# Tuning a nanobody against an HD domain-containing protein

The target, an HD domain-containing protein from Flavobacteriaceae: MTAMTIKSITRYCSEILQNDKCKNLPFHNFAHTQEVIDNVFLISNAIGLQPKEVDFIAIAACFHDTGFSETYEGHEEVSKRLAAQYLSKTNCSQTEIERVLSCIDATKMPQNPLNVYDKVLCDADLFHLGTTNYMYRNMLLRKEWELFCDTVMTDKEWHLLNIKFLEEYRFKTAYGKEVLEKGKQENLNKLKQLIRIR

The starting nanobody, numbered sequentially rather than by an antibody scheme: QGQLVESGGGLVQPGGSLRLSCADAGDGFSATSLAWYRQAPGKERELVARIRRSGRAVYADFVKGRFTISRDNAKSTLYLQMNSLKPEDTAMYYCARPKLRAYDYDGSYYWGQGTRVTVSA

Computed backbone of the complex, before any changes:
């Protein structure tokens, strides 16, 4: 896939994400999708993947949250269907399509990636856990749960839920392990400090 | 993880009433929507009613005003008042609470072991 093709697919997916069901999601919006695409290229370059291999991961990133246009729960299966429908009209082989669908499927929690391509998308999807932007992104997810999932937690409950998640979660790629895990530990320490003040 | 315990089932005649209860000592009970499901022998588990944190409820079509779902967040207890019971209501009744895990709102549930309701002449 060329850079021109990725731009077309990105635009196509951005239009899907303008659906009334999902356009106002605080976390799972197109800005998140664009960030994940950028992170795919960053991680893939750092670990030495070939350009053709990266293109299919980037396509998976474009589609991975498009399922929110139809459903909150189980959006990954809808995302896979939308990707398959689009790619079946292109020159992609069945094997290439299946690679894209595998990457999307690997973003389901709990993540259990089977190959390097899956691992790149998984780390790209949760990249913010290892960055200084974590607290802001995490607040957006909390707001999204309140507005769209009828789930409201106290500060302590929310922080404890996220502490448990960060303690269990491990980045999958060499880049994730060597770079993002350090930032994740810093964010984990910040969360633990927040519950001790209380 | 939650520990959901249903109670209140039993044998009743058609037209009778039962009040089911579900207790959960786990964290997060008051944070989410809660539901009752049922499963008749040889059939798939199906939604009976769901109640939002606000108390707003949604019912399956077959309920037709006969059941009332309610919640008491202070007691961490979910209820199902079942009136005008029919033989078709015979099933195992389960309460359900979403599993809450950061970055994973996937529709999976903690389930109780269930309480049996039998409606027969």
């Amino acid at each position: 896939m060329t850079a021109m093709t990725i731009k077309s697919i990105t635009r196509y997916c951005s239009e899907i994400l303008q659906n009334d069901k999902c356009k106002n999601l605080p976390f799972h919006n197109f800005a998140h999708t664009q960030e994940v695409i950028d992170n795919v290229f960053l991680i893939s370059n750092a670990i030495g993947l070939q350009p053709k291999e990266v293109d299919f991961i980037a396509i998976a990133a474009c589609f991975h949250d498009t399922g929110f246009s139809e459903t909150y729960e189980g959006h990954e299966e809808v995302s896979k269907r939308l990707a398959a429908q689009y790619l079946s009209k292109t020159n992609c082989s069945q094997t290439e399509i299946e690679r894209v669908l595998s990457c999307i499927d690997a973003t389901k929690m709990p993540q259990n990636p089977l190959n390097v391509y899956d691992k790149v998308l998984c780390d790209a999807d949760l990249f913010h856990l290892g960055t200084t932007n974590y607290m802001y992104r995490n607040m957006l997810l909390r707001k999204e749960w309140e507005l769209f999932c009828d789930t409201v937690m106290t500060d302590k409950e929310w922080h404890l839920l996220n502490i448990k998640f960060l303690e269990e979660y491990r980045f999958k790629t060499a880049y994730g392990k060597e770079v993002l895990e350090k930032g994740k530990q810093e964010n984990l320490n910040k969360l633990k400090q927040l519950i001790r003040i209380r | 993880q939650g520990q959901l315990v249903e109670s209140g089932g039993g044998l009743v005649q058609p037209g009778g009433s039962l009040r089911l209860s579900c207790a959960d000592a786990g964290d997060g009970f008051s944070a989410t929507s809660l539901a009752w499901y049922r499963q008749a022998p040889g059939k798939e588990r199906e939604l009976v009613a769901r109640i939002r944190r606000s108390g707003r409820a949604v019912y399956a079509d077959f309920v037709k005003g006969r059941f009332t779902i309610s919640r008491d967040n202070a007691k961490s207890t979910l209820y199902l008042q079942m009136n005008s019971l029919k033989p078709e209501d015979t099933a195992m009744y389960y309460c359900a609470r979403p599993k809450l895990r950061a970055y994973d709102y996937d529709g999976s549930y903690y389930w109780g072991q269930g309480t049996r309701v039998t409606v027969s002449a």

Every structure and outcome below came from computational prediction, and none was measured in a lab.

1. A31V enlarged a CDR1 alanine whose backbone hydrogen-bonded to the backbone of target V152. Predicted binding was weaker, and the starting design stayed as the parent. The mutant could not be placed reliably on the target, so its contacts were unknown. A branched side chain may be awkward where two backbones must come close.

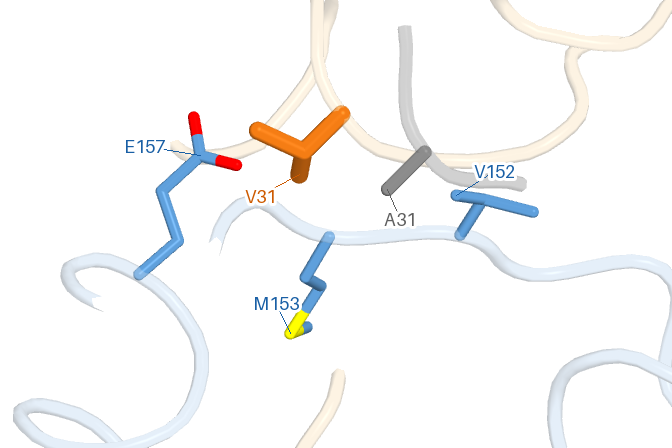
A31V beside target V152, M153 and E157, with the old side chain in gray, the new one in orange and target residues in blue. Here and below, any dashes link polar atoms that lie close in one sampled model; some don't hold up in repeat predictions, and the text doesn't count them.

2. R101W replaced a CDR3 arginine that only grazed target M109, P110, W145, L161, F165 and E168. The mutant scored far below the parent. No dependable binding arrangement emerged. Although the surroundings were mostly hydrophobic, a large, rigid ring may have been harder to accommodate than flexible arginine.

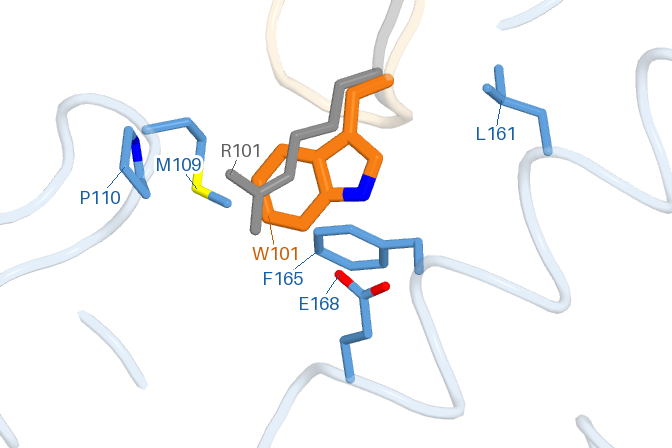
R101W with target M109, P110, L161, F165 and E168.

3. R101E reversed the charge of that same loosely engaged arginine. Predicted binding improved, and this mutant became the parent. E101 merely brushed target W145 and L161, while binder L100 gained packing against target M153, and binder Y105 against target T151. Binder Y103 lost its hydrogen bond to target N138, and binder D106 came near the like charge of target E73. The benefit was probably indirect, through how the loop settled.

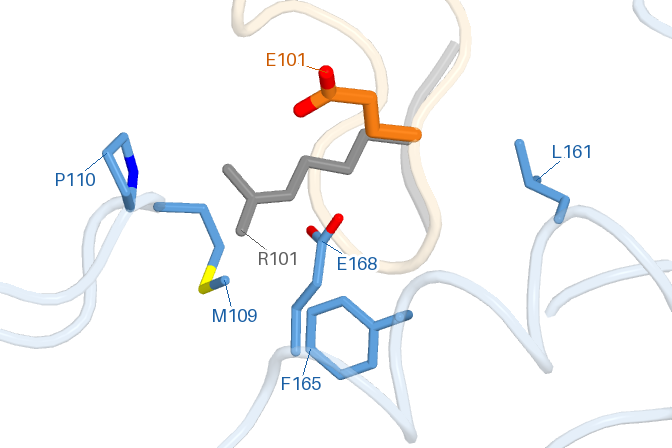
R101E with target M109, P110, L161, F165 and E168.

4. R53K changed a CDR2 arginine that lay against target D150 and V152 and made a backbone hydrogen bond to D150. Predicted binding was much weaker. Lysine hydrogen-bonded to the V152 backbone but let go of D150, and binder Y105 lost its hold on target T151. Positive charge alone was apparently no substitute for arginine's shape and reach.

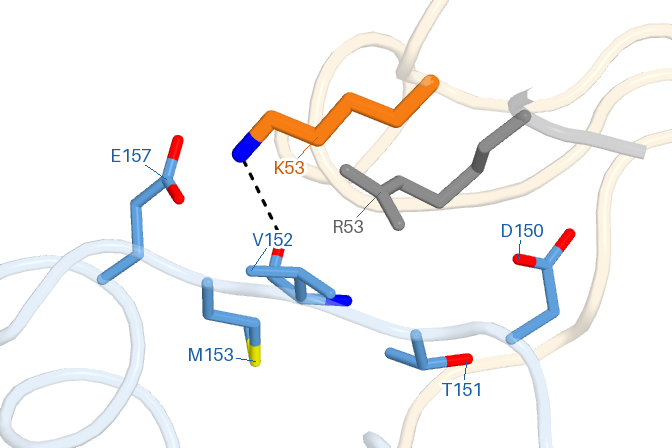
R53K near target D150, T151, V152, M153 and E157.

5. D104N turned a CDR3 aspartate, resting on target M109, into its neutral amide. The mutation was expected to enhance affinity and was carried forward. Asparagine kept the M109 contact, binder Y103 regained its bond to target N138, and binder D106 eased away from target E73. A neutral group likely costs less to draw out of water beside a hydrophobic methionine.

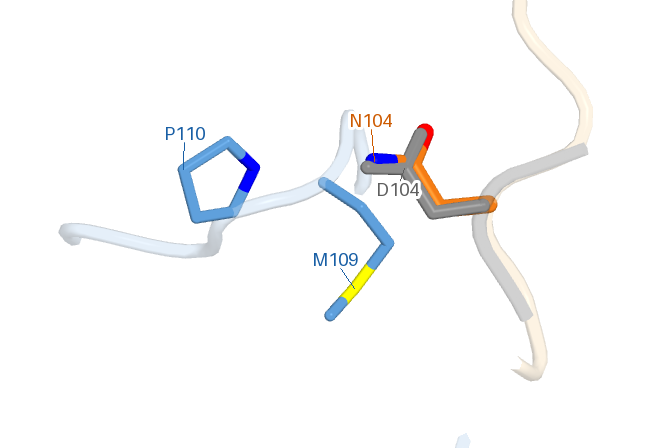
D104N next to target M109 and P110.

6. Y103L replaced a CDR3 tyrosine that nestled among target F27, L126, H128, L129, L141 and F165 and hydrogen-bonded to H128 and N138. This was expected to be a far weaker binder, and its position on the target was uncertain. Leucine is hydrophobic but shorter and has no hydroxyl, so it probably could neither fill the pocket nor satisfy its polar groups.

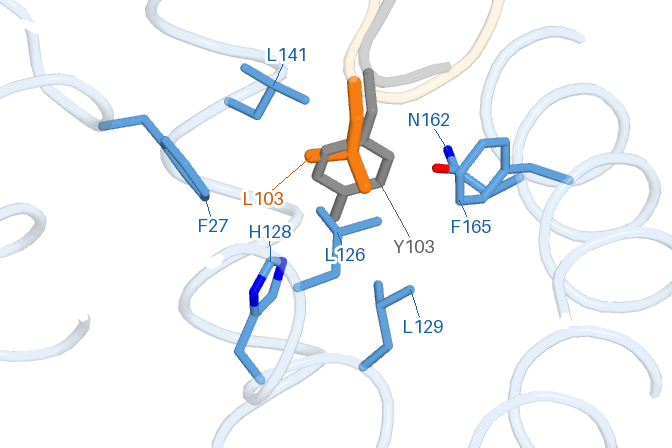
Y103L among target F27, L126, H128, L129, L141, N162 and F165.

7. R53E put an acid in place of the arginine lying on target D150 and V152. Predicted binding was sharply reduced. Glutamate only skimmed target V152 and T154. Binder T32 and Y105 lost interactions with target T151, as did binder L100 with target W145. Repulsion from D150 plausibly unsettled the grip on this whole target loop.

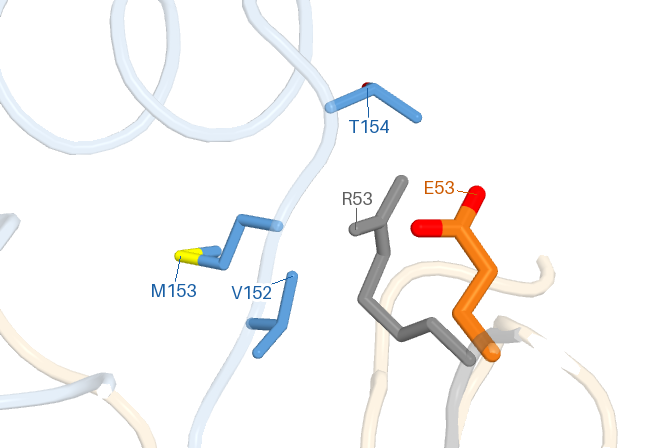
R53E near target V152, M153 and T154, with the old binder overlaid on the new pose.

8. E101H exchanged the CDR3 glutamate at the edge of target W145 and L161 for histidine. It scored below the parent. Histidine made the same faint contacts, so these did not explain the difference. Glutamate remained the most favored residue tried here, perhaps through an effect of its charge on the loop.

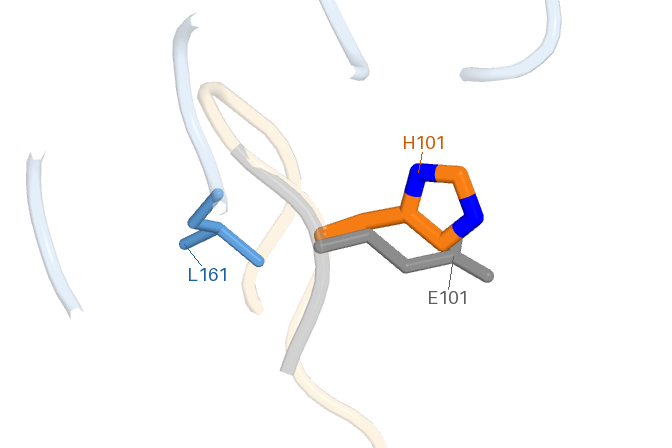
E101H beside target L161.

9. G107K added a long, positive side chain to a CDR3 glycine that hardly reached target E73. Predicted binding was essentially unchanged, and the parent was kept. Lysine formed a salt bridge and a backbone hydrogen bond with E73, and neighboring residues picked up some packing. However, binder Y103 lost contact with target F27 and N138, and binder A102 with target N162. The gains and losses may have canceled.

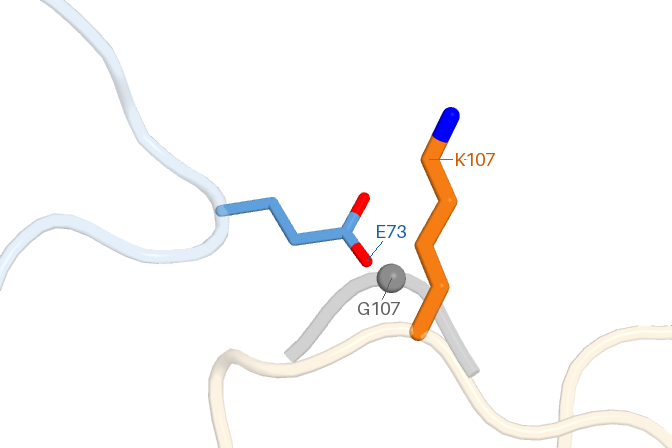
G107K beside target E73.

10. S33A removed the CDR1 hydroxyl that hydrogen-bonded to target D150. The change was expected to reduce affinity. That bond disappeared, along with binder R52's salt bridge to D150, binder L100's packing on target W145 and binder Y105's bond to target T151. The small serine seemed to hold several neighboring interactions in register.

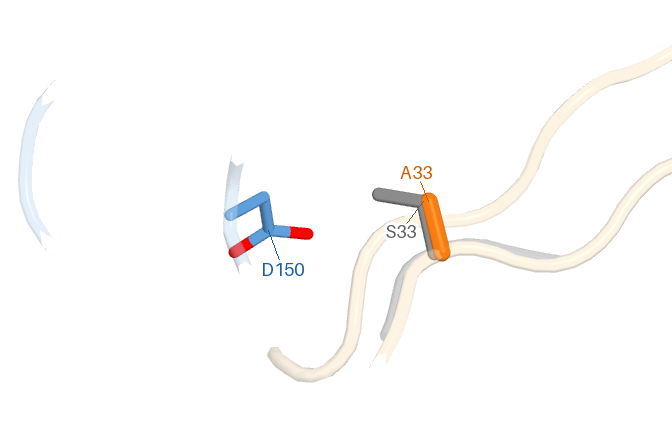
S33A next to target D150.

11. D106G stripped the side chain from a CDR3 aspartate in marginal contact with target E73. Predicted binding was stronger, making this the new parent. Glycine itself made little contact, but binder Y109 now hydrogen-bonded to E73 and binder Y105 packed against target T151, while contacts with target N138 and N162 were lost. Removing an acid near another acid may have helped, as may glycine's backbone freedom.

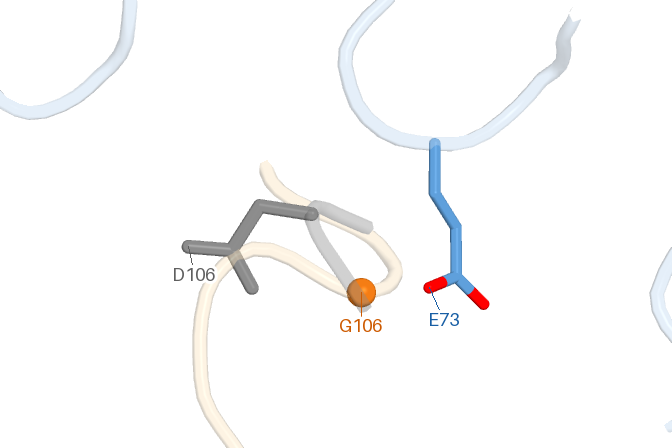
D106G near target E73.

12. R53Q substituted neutral glutamine for the CDR2 arginine on target D150 and V152. The result was expected to be a weaker binder. Glutamine preserved the backbone hydrogen bond and the V152 contact but no longer packed against D150, and binder Y105 lost packing on target T151. A shorter, uncharged side chain probably covered this acidic loop less well.

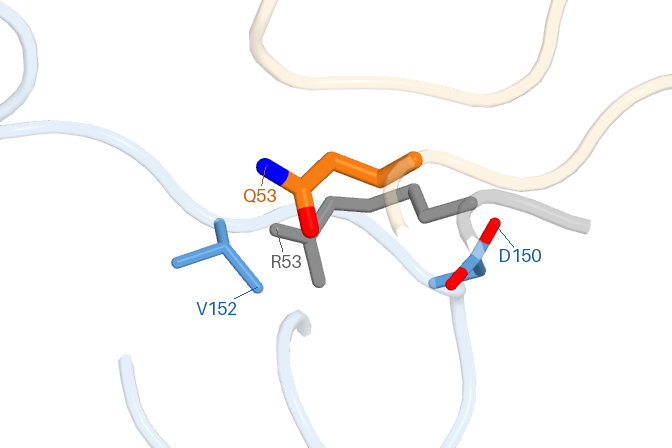
R53Q with target D150 and V152.

13. R52K altered the adjacent CDR2 arginine, which leaned on target D150 and formed a salt bridge with it. The mutant scored about level with the parent and was not carried forward. Lysine kept the packing without the salt bridge, suggesting that a nearby positive charge was enough at this position.

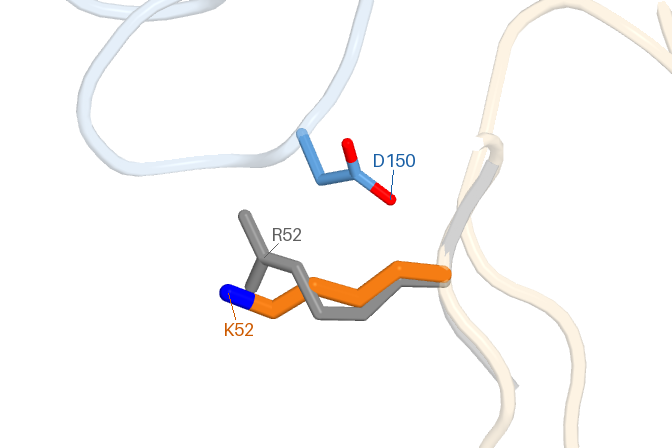
R52K beside target D150.

14. G106R placed arginine at the CDR3 glycine on the fringe of target E73. Predicted binding was reduced. Arginine did pack against E73 and form a salt bridge, but binder Y105 lost its packing on target T151. Since glycine outranked both an acid and a base, small size or flexibility likely mattered more here than pairing charges.

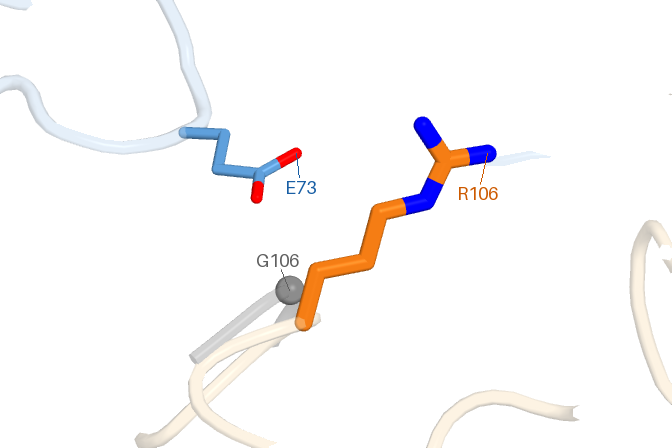
G106R near target E73.

15. S33N swapped the CDR1 serine bonded to target D150 for a larger polar residue. It scored far below the parent. Asparagine bonded to the backbone of target C149 instead, while binder R53 lost packing on D150 and binder L100 on target W145. The extra bulk and redirected bond may have shifted the fit along this loop.

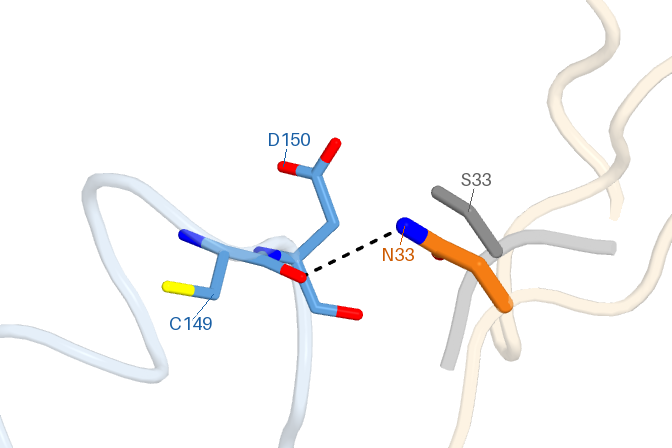
S33N with target C149 and D150.

16. N104E brought an acid back to the CDR3 position resting on target M109. Weaker binding was predicted. The M109 contact survived, and binder A102 regained target N162, but binder L100 lost target M153. With both aspartate and glutamate ranking below asparagine, negative charge looked like the common liability.

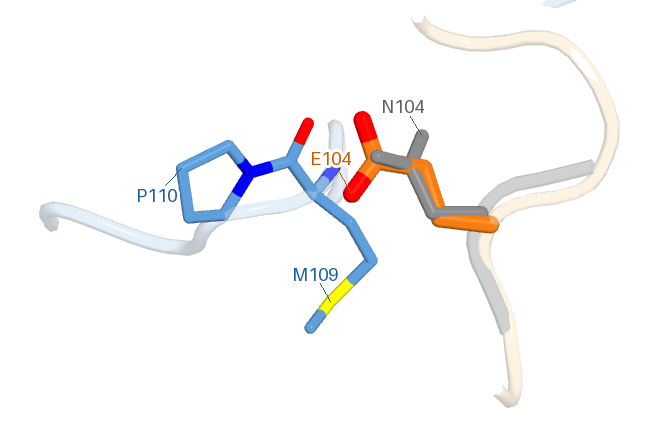
N104E next to target M109 and P110.

17. R53F set an aromatic ring where arginine met target D150 and V152. The mutation was expected to reduce affinity greatly. Phenylalanine retained those local contacts, yet binder R52 lost its salt bridge to D150, binder L100 its packing on target W145, and binder Y105 its bond to target T151. The rigid, uncharged ring may have fitted only at its neighbors' expense.

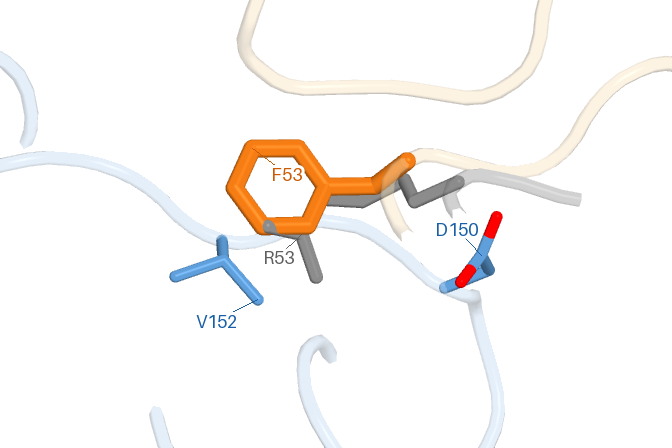
R53F with target D150 and V152.

The best design was mutant 11, carrying R101E+D104N+D106G. Its predicted binding was far stronger than that of the starting nanobody, and its interface was modelled with confidence.

Its sequence: QGQLVESGGGLVQPGGSLRLSCADAGDGFSATSLAWYRQAPGKERELVARIRRSGRAVYADFVKGRFTISRDNAKSTLYLQMNSLKPEDTAMYYCARPKLEAYNYGGSYYWGQGTRVTVSA

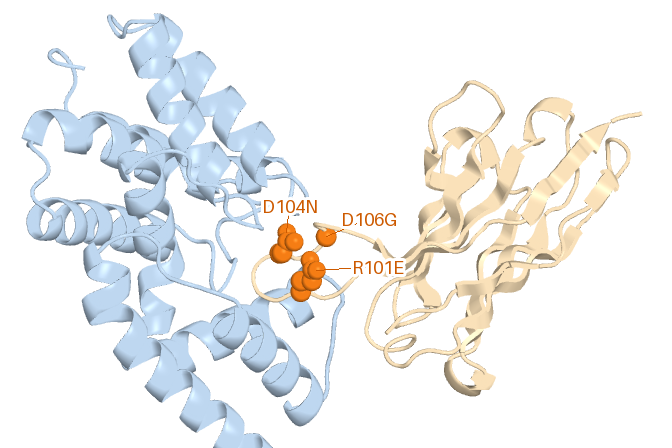
The final complex, with the target in pale blue, the binder in pale orange and the side chains that differ from the start as orange spheres.

For this target, the predictions favored a binder anchored by two CDR3 tyrosines. Binder Y103 filled the largely hydrophobic pocket of target F27, L126, L129, L141 and F165 and hydrogen-bonded to H128, and leucine was a poor replacement. Binder Y105 lay against target Y72 and W145 and bonded to C149 and T151. Binder L100 and A102 added nonpolar packing, although these two and Y105 were never varied.

The other main attachment was the target loop from C149 to M153. There the predictions preferred a small alanine at binder position 31 for backbone pairing, serine at 33 for its bond to target D150, and arginine at 53, where every substitute fared worse. Binder position 52 accepted either arginine or lysine.

Around the CDR3 anchors, the favored choices were glutamate at 101, neutral asparagine at 104 and glycine at 106. The predictions argued against aromatic rings at 101, acids at 104 and charged side chains at 106. They also gave no reason to chase salt bridges to target E73, since neither of those added improved predicted binding.